An arginine on a surface helix of bacterial methylenetetrahydrofolate reductase marks the site studied here, with a second arginine one turn away and flexible loops nearby. This folate-pathway enzyme is the target for an 89-residue minibinder. All structures and changes in binding below are computational predictions, and none is confirmed by measurement.

Target sequence: MQPQAHDDATVASAPQSESSPVPYTDDTYACPCTHDHEPTLLSFEVMPPRKPSLEAPFWKTVDSLLGVRPDFMSVTYGAGGKDRSNARSTVHRLVADTPIQPIAHLTCVGNSTDEVVSAVYDYLDSGVRTFLALRGDPPAGENSWEPGPGGVGSATELIHLIRTVEKRRCDAHPGEALRSAFKPLTIAVAAFPAGNPAAGTTPAQEVERLLVKQAAGASFAITQLFWDPDVYASFVERARRAGVTLPIVPGILPATDPARLRRVQDLTGIEVPEHILAALSDRSDQEARYAFGAAFGSRLFHDVIDAGAPGVHLYTFNQARPVLDILALVGVGADPDRFPASPSDTRA

Starting binder: MRLGKKFSLREIAEKLEAAIEEVVEREEEGEYNDDDIEEDVEYLLELIPNALERIPAEYREAWEELEESVEDDDFRRALELAKNLEYPE

Predicted structure:
């Protein structure tokens, strides 16, 4: 049974003394989900399975994640042509076989305009209404990447391209115009509260970039991961002072595995704080490390919500348990009574 | 995700060997599952193509064999290849 507080929105919390690096299961941070509950947008990021033998475990993971009724599930797009085909296939199946709204990632770097247009048409044909428009990072060893002639070179240009394709489809097809009126196109962009090491930008520069994306018609932003809730809060405060009005959804990665943290640091350039690495290394027992990571993630979740976040985007790395355990600890867990006994039985 | 730092070919080769060695050790000890495979392969397949974009043609075949071994989950072969990678200084 989930530790969801399903009939105790005002559950009294026992006083607790906080000490670091103890578990973050502090009842004073527990959300009284049915008492002062504000709507929380919930989004998971998954990666398409790269080969057929991985499809069954991937879809089992997706089924587990769907149990908490997320608002979105984003699917990464990948750098190579085969990864992009897997991404399209995964998104198509999410639309066809689940009630979820997929967020289709699209990137400029490494793509011709024709490839981007083809992907947009294909996704719109399948029923996708939400995109994450990304420039992408330049190939390693290049300081400046330029699109080919007539190519798309920025997230802003990608936003315009997506909206242009949507408009053309609506103008040509009355059924598409009706669908667009009922489910308006939504375009997310990336935000970088700690700056973007791949671009060599500071947080202040990323606020300016976010303003430009907002002006281009971005609907909301999803942040790159961060480890300190003050990094998120300070970024949002600066963004609001600068005139950013769009929702900024924090992206959170569970800190349950030291090897993953090291790999993610290499991939993102976002340094893992020493106290997190020390806490994990001081715990020789795998279950103790896991418990620390889940508790840390739940506190980070709670702290960004307290800072005014409209919801949370969870990076799963295709593992359901860490993100579901975080949600259970904060009281945003699966409710067995919200779903039929088996989704496949109700869809057959 | 894209690499957040610009790594030299030497750094990439060192990171590949270390990461693959860890995978082989976990696999031999029975601590490895399908979810871990996805994450490890993702990391390796960000590093190898990055190097391939810059590697001179005379070195490329070994790096391509390494990439193929990782894509096939043949991590013992991948480790052997990674230990013997060559690249310009």
């Amino acid at each position: 049974m989930q530790p969801q507080a399903h009939d105790d929105a005002t559950v009294a919390s026992a006083p607790q003394s906080e000490s670091s690096p103890v578990p973050y299961t502090d009842d004073t941070y527990a959300c009284p989900c049915t008492h002062d509950h504000e709507p929380t947008l919930l989004s998971f990021e998954v990666m398409p399975p790269r080969k057929p033998s991985l499809e069954a475990p991937f879809w089992k993971t997706v089924d587990s994640l769907l149990g908490v009724r997320p608002d979105f599930m984003s699917v990464t797009y990948g750098a190579g042509g085969k990864d992009r085909s897997n991404a399209r296939s995964t998104v198509h199946r999410l639309v066809a076989d689940t009630p979820i709204q997929p967020i289709a990632h699209l990137t400029c770097v490494g793509n011709s305009t024709d490839e981007v247009v083809s992907a947009v048409y294909d996704y719109l044909d399948s029923g996708v209404r939400t995109f994450l428009a990304l420039r992408g990072d330049p190939p390693a060893g290049e300081n400046s990447w330029e699109p080919g002639p007539g190519g798309v070179g920025s997230a802003t240009e990608l936003i315009h391209l997506i909206r242009t394709v949507e408009k053309r489809r609506c103008d040509a097809h009355p059924g598409e115009a009706l669908r667009s009126a009922f489910k308006p196109l939504t375009i997310a962009v990336a935000a970088f509260p700690a700056g973007n090491p791949a671009a060599g930008t500071t947080p202040a520069q990323e606020v300016e970039r976010l303003l430009v994306k907002q002006a281009a018609g971005a609907s909301f932003a999803i942040t790159q991961l961060f480890w300190d809730p003050d990094v998120y809060a300070s970024f949002v405060e600066r963004a609001r002072r600068a005139g950013v009005t769009l929702p900024i959804v924090p992206g959170i990665l569970p800190a349950t595995d030291p090897a993953r943290l090291r790999r993610v640091q290499d991939l993102t350039g976002i340094e893992v704080p020493e106290h997190i690495l020390a806490a994990l290394s001081d715990r020789s027992d795998q279950e103790a490390r896991y418990a620390f990571g889940a508790a840390f993630g739940s506190r980070l979740f709670h702290d960004v919500i307290d800072a005014g976040a409209p919801g949370v985007h969870l990076y799963t790395f295709n593992q359901a348990r860490p993100v579901l355990d975080i949600l259970a600890l904060v009281g945003v867990g699966a409710d067995p009574d919200r779903f039929p006994a088996s989704p496949s039985d109700t869809r057959a | 995700m894209r690499l957040g730092k610009k790594f030299s070919l030497r750094e990439i080769a060192e990171k590949l060997e270390a990461a693959i060695e860890e995978v082989v050790e976990r696999e031999e000890e029975g601590e490895y599952n399908d979810d871990d495979i996805e994450e490890d392969v993702e990391y390796l397949l960000e590093l190898i193509p990055n190097a391939l974009e810059r590697i001179p043609a005379e070195y490329r075949e070994a790096w391509e064999e390494l990439e193929e071994s990782v894509e096939d989950d043949d991590f013992r072969r991948a480790l052997e290849l990674a230990k013997n990678l060559e690249y310009p200084e």

Each design adds mutations to the incumbent, the best binder so far, and is compared with it.

Design 1. Introducing p.Glu39Phe is predicted to raise binding. Glu39, in the binder's second helix, forms salt bridges with target Arg260 and Arg263 but sits near the like-charged Asp257. Phenylalanine gives up those bridges and, in a shifted pose, lies against target Arg260, Val264 and Phe317. Arginine has a hydrocarbon stem, so this patch probably suits a nonpolar ring better than its charges suggest. This design becomes the incumbent.

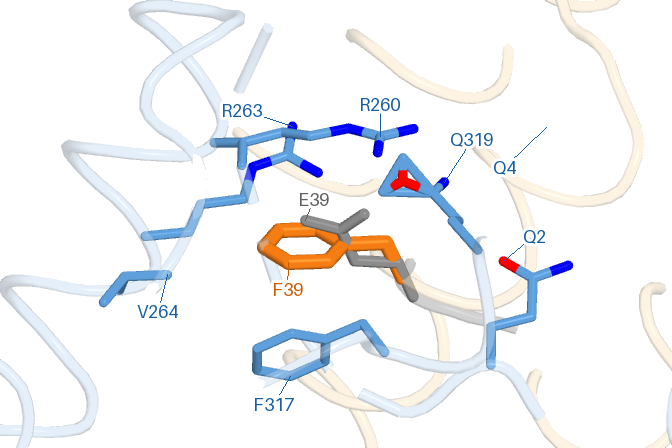
p.Glu39Phe beside target Arg260, Arg263, Val264 and Phe317, with the old side chain gray, the new one orange and target residues blue. In every panel, a dashed line is a polar contact in that particular model; a bond that most other predictions lack is treated as absent in the text.

Design 2. Upon p.Met1Ala/p.Lys15Gly/p.Phe39Met/p.Glu42Asp, the modelled complex forms far less readily. Binder Gly15 loses lysine's salt bridge to target Asp266, Met39 misses target Val264, and the shorter Asp42 only grazes target Met47. Glycine also tends to destabilize helices. Any of these could contribute, and the incumbent stays.

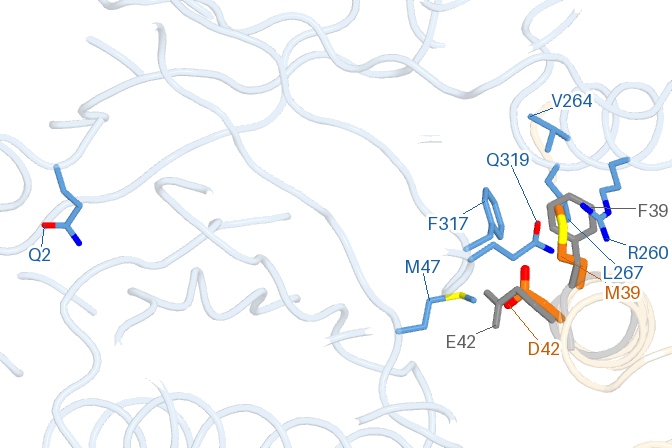
p.Phe39Met/p.Glu42Asp near target Met47, Arg260, Val264 and Phe317.

Design 3. p.Leu3Arg/p.Tyr43Trp/p.Leu44Met/p.Leu45Met is expected to weaken binding. Binder Arg3 gains a salt bridge to target Asp137. Trp43 keeps tyrosine's neighbors but trades its hydrogen bond to target Asp266 for one to the Arg263 backbone. Neither new methionine holds a target contact. The pose shifts, no single cause stands out, and the mutations are dropped.

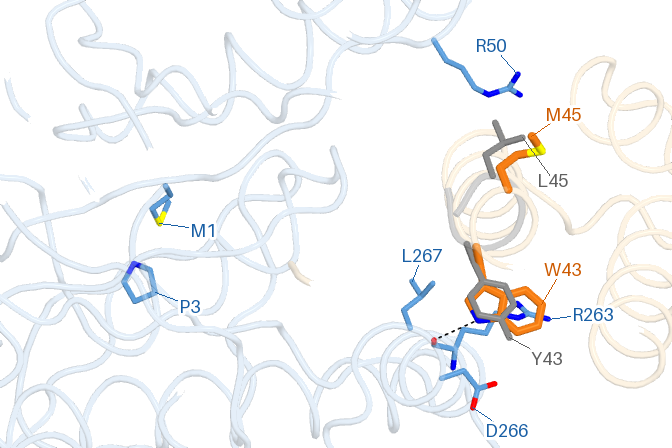
p.Tyr43Trp/p.Leu45Met with target Arg50, Arg263, Asp266 and Leu267.

Design 4. When p.Leu3Gln/p.Val23Ala/p.Glu38Leu/p.Tyr43Gln enters the incumbent, predicted binding declines sharply. No reliable arrangement of the complex emerges, so only the old contacts can be read. The binder gives up Glu38's salt bridge to target Arg50 and the Tyr43 ring that rests against target Arg263, Asp266 and Leu267. Both are plausible causes. The incumbent stands.

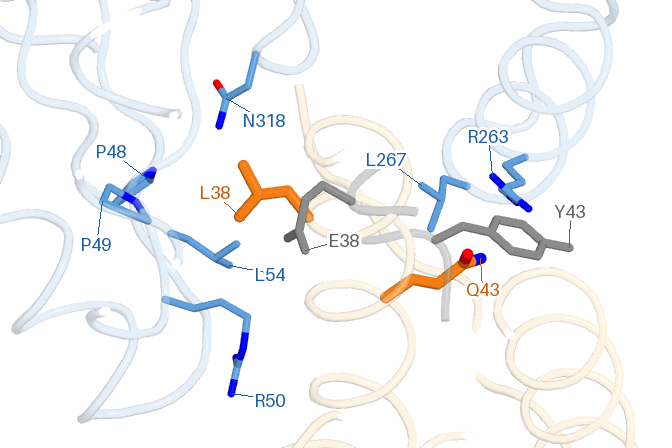
p.Glu38Leu/p.Tyr43Gln with target Arg50, Leu54, Arg263 and Leu267.

Design 5. Introducing p.Glu22Tyr/p.Glu42Lys should raise binding, by prediction. In the binder's first helix, Glu22 pairs with target Arg263, whereas Tyr22 hydrogen-bonds to target Asp257 and leans on Ala259. Tyrosine offers both a hydroxyl and a flat face, which fits this mixed surface. Binder Lys42 touches target Met47 as glutamate does. The contacts point toward tyrosine, but the two mutations are not separated, and both carry forward.

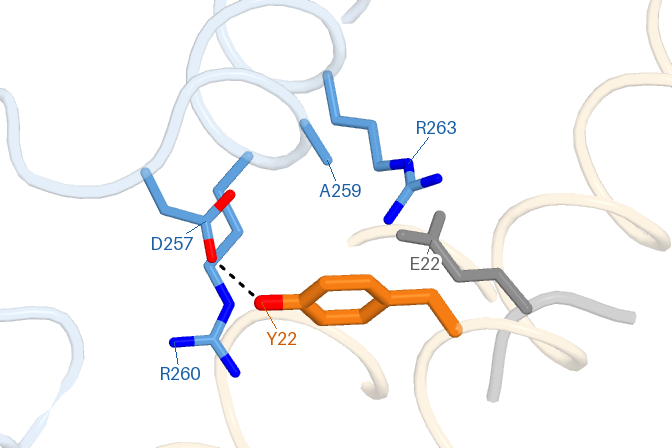
p.Glu22Tyr beside target Asp257, Ala259, Arg260 and Arg263.

Design 6. Upon p.Leu3Phe/p.Lys6Asn/p.Ala18Trp/p.Phe39Glu, the complex is predicted to form far less readily. Binder Phe3 spreads over target Leu267, Thr268 and Phe317, Asn6 bonds to the target Ala198 backbone, and Trp18 finds no lasting partner. Glu39 recovers its arginine bridges but loses target Val264 and again approaches Asp257. The pose shifts and binder Tyr22 loses its contacts. The incumbent stays.

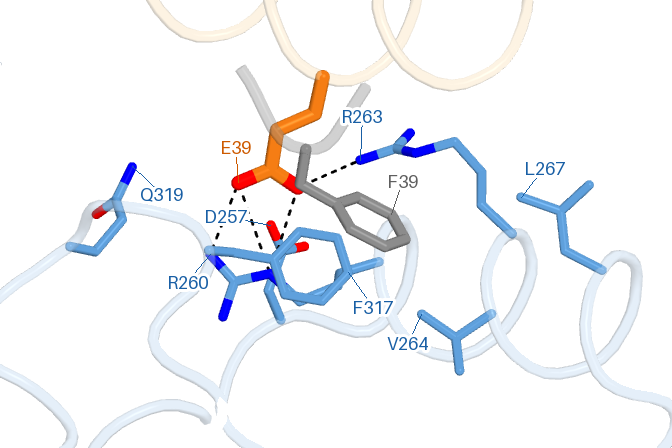
p.Phe39Glu among target Asp257, Arg260, Arg263, Val264 and Phe317.

Design 7. p.Arg2Lys/p.Asp73Ile is expected to weaken binding greatly. Binder Lys2 touches target Asp137 just as arginine does. Asp73, in a binder loop, bridges target Arg50 and Lys51, whereas isoleucine merely rests against Lys51. The bridge from binder Glu38 to Arg50 also disappears. Losing the acids' hold on this basic loop is the likelier explanation, and the design is set aside.

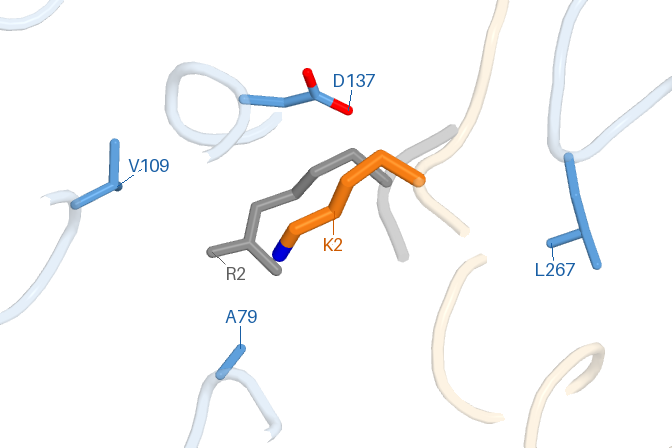
p.Arg2Lys near target Asp137 and Leu267.

Design 8. When p.Gly4Arg/p.Phe39Glu is introduced, modelled binding declines steeply. Binder Gly4 makes backbone hydrogen bonds to target Asp266 and Leu267. Arg4 keeps the latter and adds a salt bridge to target Asp137. Glu39 again exchanges nonpolar contact for salt bridges, and binder Tyr22 again lets go. The result agrees with design 1, though Arg4 may share the blame. The incumbent remains.

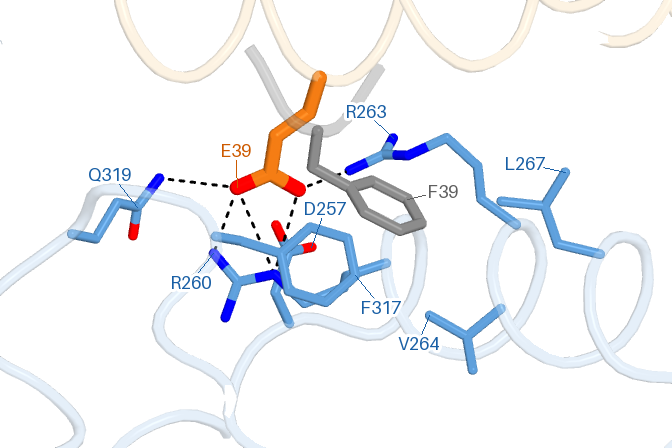
p.Phe39Glu with target Asp257, Arg260, Arg263 and Gln319.

Design 9. Introducing p.Gly4Arg/p.Lys5Met/p.Arg26Gln/p.Asp40Asn is predicted to lower binding. Binder Arg4 reaches target Asp137 and Ala198 but loses both of glycine's backbone bonds. Met5 meets target Gly269, and Gln26 makes no lasting contact. Binder Asn40 replaces a salt bridge to target Arg260 with a neutral hydrogen bond to Arg263. The new contacts apparently fail to repay these losses, and nothing is kept.

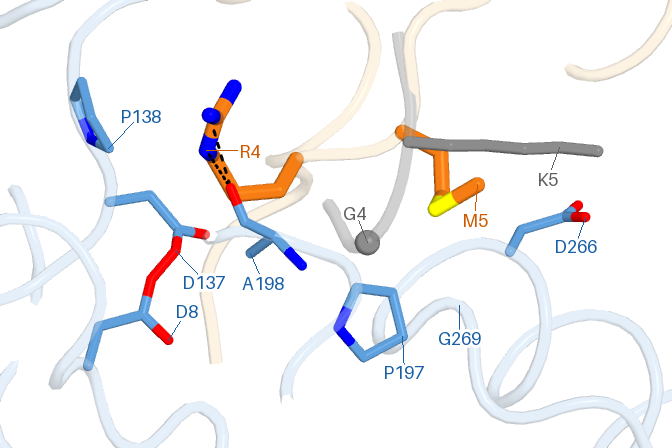
p.Gly4Arg/p.Lys5Met near target Asp137, Ala198, Asp266 and Gly269.

Design 10. Upon p.Lys5Arg/p.Ile37Glu/p.Phe39Tyr/p.Glu53Ser, the computed complex forms less readily. Binder positions 5 and 37 have little or no target contact either way, and Ser53 bonds to the backbone of target Gly141 instead of Ala140. Binder Tyr39 touches target Gln319 but loses Arg263 and Val264, perhaps because its hydroxyl is unwelcome in the nonpolar patch. The incumbent stays.

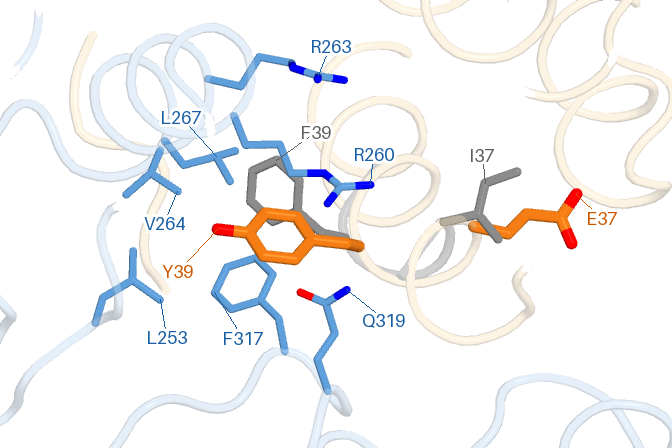
p.Phe39Tyr/p.Ile37Glu with target Arg260, Val264, Phe317 and Gln319.

Design 11. p.Phe39Met/p.Glu53Ser is expected to leave binding about as is. Binder Met39 here reaches target Arg260, Val264 and Phe317, while Ser53 keeps the bond to the target Ala140 backbone. A flexible nonpolar chain can apparently stand in for the ring, so methionine alone is unlikely to explain design 2. Without a gain, the incumbent stands.

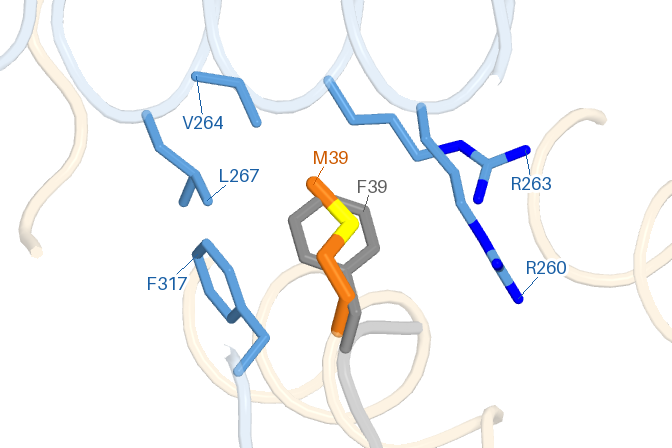
p.Phe39Met among target Arg260, Arg263, Val264 and Phe317.

Design 12. When p.Glu38Leu/p.Phe39Thr/p.Glu46Ile/p.Asp73Ala is introduced, predicted binding falls sharply. The binder cannot be placed with confidence, so any explanation is tentative. It loses both acids that pair with target Arg50, the large nonpolar side chain at 39, and the Glu46 that contacts target Leu267. The design is discarded.

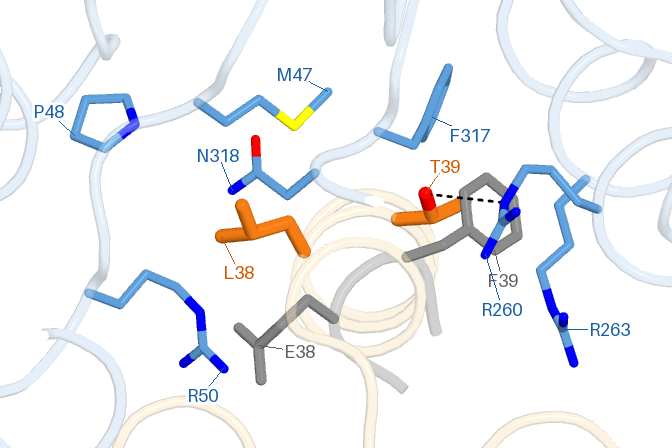
p.Phe39Thr/p.Glu38Leu with target Arg50, Arg260, Arg263 and Phe317.

Design 13. Introducing p.Asn33Tyr/p.Lys42Ile is predicted to leave binding essentially intact. Binder loop position 33 has no lasting target contact before or after. Ile42 touches target Met47, as lysine and glutamate do, suggesting that charge matters little there. The incumbent is retained.

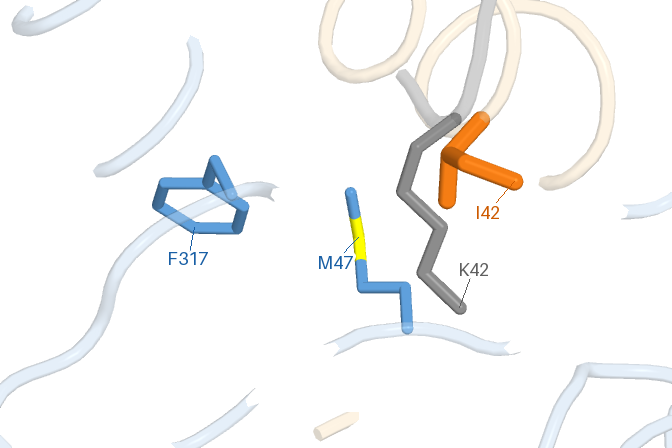
p.Lys42Ile beside target Met47 and Phe317.

Design 14. Upon p.Asp40Gln, the modelled complex forms less readily. Binder Asp40 makes a salt bridge with target Arg260, while the neutral, longer glutamine hydrogen-bonds to Arg263 instead. Binder Tyr22 also loses its bond to target Asp257. This lone mutation, echoing design 9, suggests that negative charge is useful here, right next to a position that prefers nonpolar bulk. Asp40 stays.

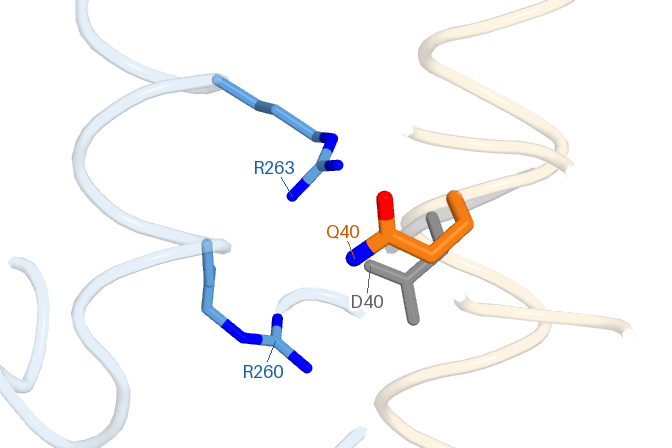
p.Asp40Gln beside target Arg260 and Arg263.

Design 15. p.Arg2Glu/p.Asp34Pro/p.Asp35Ile/p.Glu53Ser is expected to improve binding. At the start of the binder's second helix, two aspartates with almost no target contact become nonpolar. Pro34 meets target Leu54, and Ile35 nestles against target Pro57, Phe58 and Asn318. Proline is usually well tolerated in a helix's first turn. In the shifted pose, binder Glu2 touches target Asn143 rather than Asp137, and Ser53 only brushes target Gly141. The new hydrophobic contact is a plausible source of the gain, though no mutation is isolated. All four carry forward.

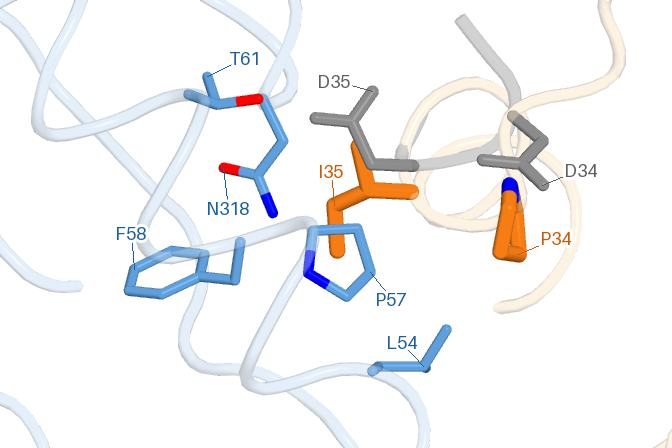
p.Asp35Ile/p.Asp34Pro with target Leu54, Pro57, Phe58 and Asn318, the old binder laid onto the new pose.

Design 15 is the best overall, with a confidently modelled interface and far better predicted binding than the start. It carries p.Arg2Glu/p.Glu22Tyr/p.Asp34Pro/p.Asp35Ile/p.Glu39Phe/p.Glu42Lys/p.Glu53Ser.

Final binder: MELGKKFSLREIAEKLEAAIEYVVEREEEGEYNPIDIEFDVKYLLELIPNALSRIPAEYREAWEELEESVEDDDFRRALELAKNLEYPE

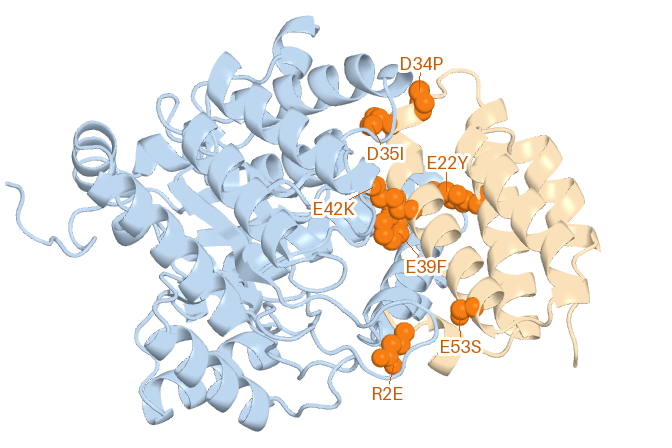
The whole final complex, with the target pale blue, the binder pale orange and side chains that differ from the start as orange spheres.

For this target, the predictions favor a nonpolar center bordered by paired charges. Binder position 39 needs phenylalanine, or possibly methionine, against target Val264, Phe317 and the arginine stems, and position 40 favors aspartate facing Arg260 and Arg263. Evidence from combined mutations supports binder Tyr22 at target Asp257, nonpolar residues at 34 and 35 against target Leu54, Pro57 and Phe58, and acids at 38 and 73 facing the target's Arg50–Lys51 loop. It also favors keeping binder Lys15 and Tyr43 beside target Asp266, while positions 42 and 53 look more forgiving. The predictions disfavor glutamate at 39, neutralizing the acids at 38, 40 or 73, and, less certainly, arginine at 3 or 4. A new salt bridge does not by itself promise better predicted binding.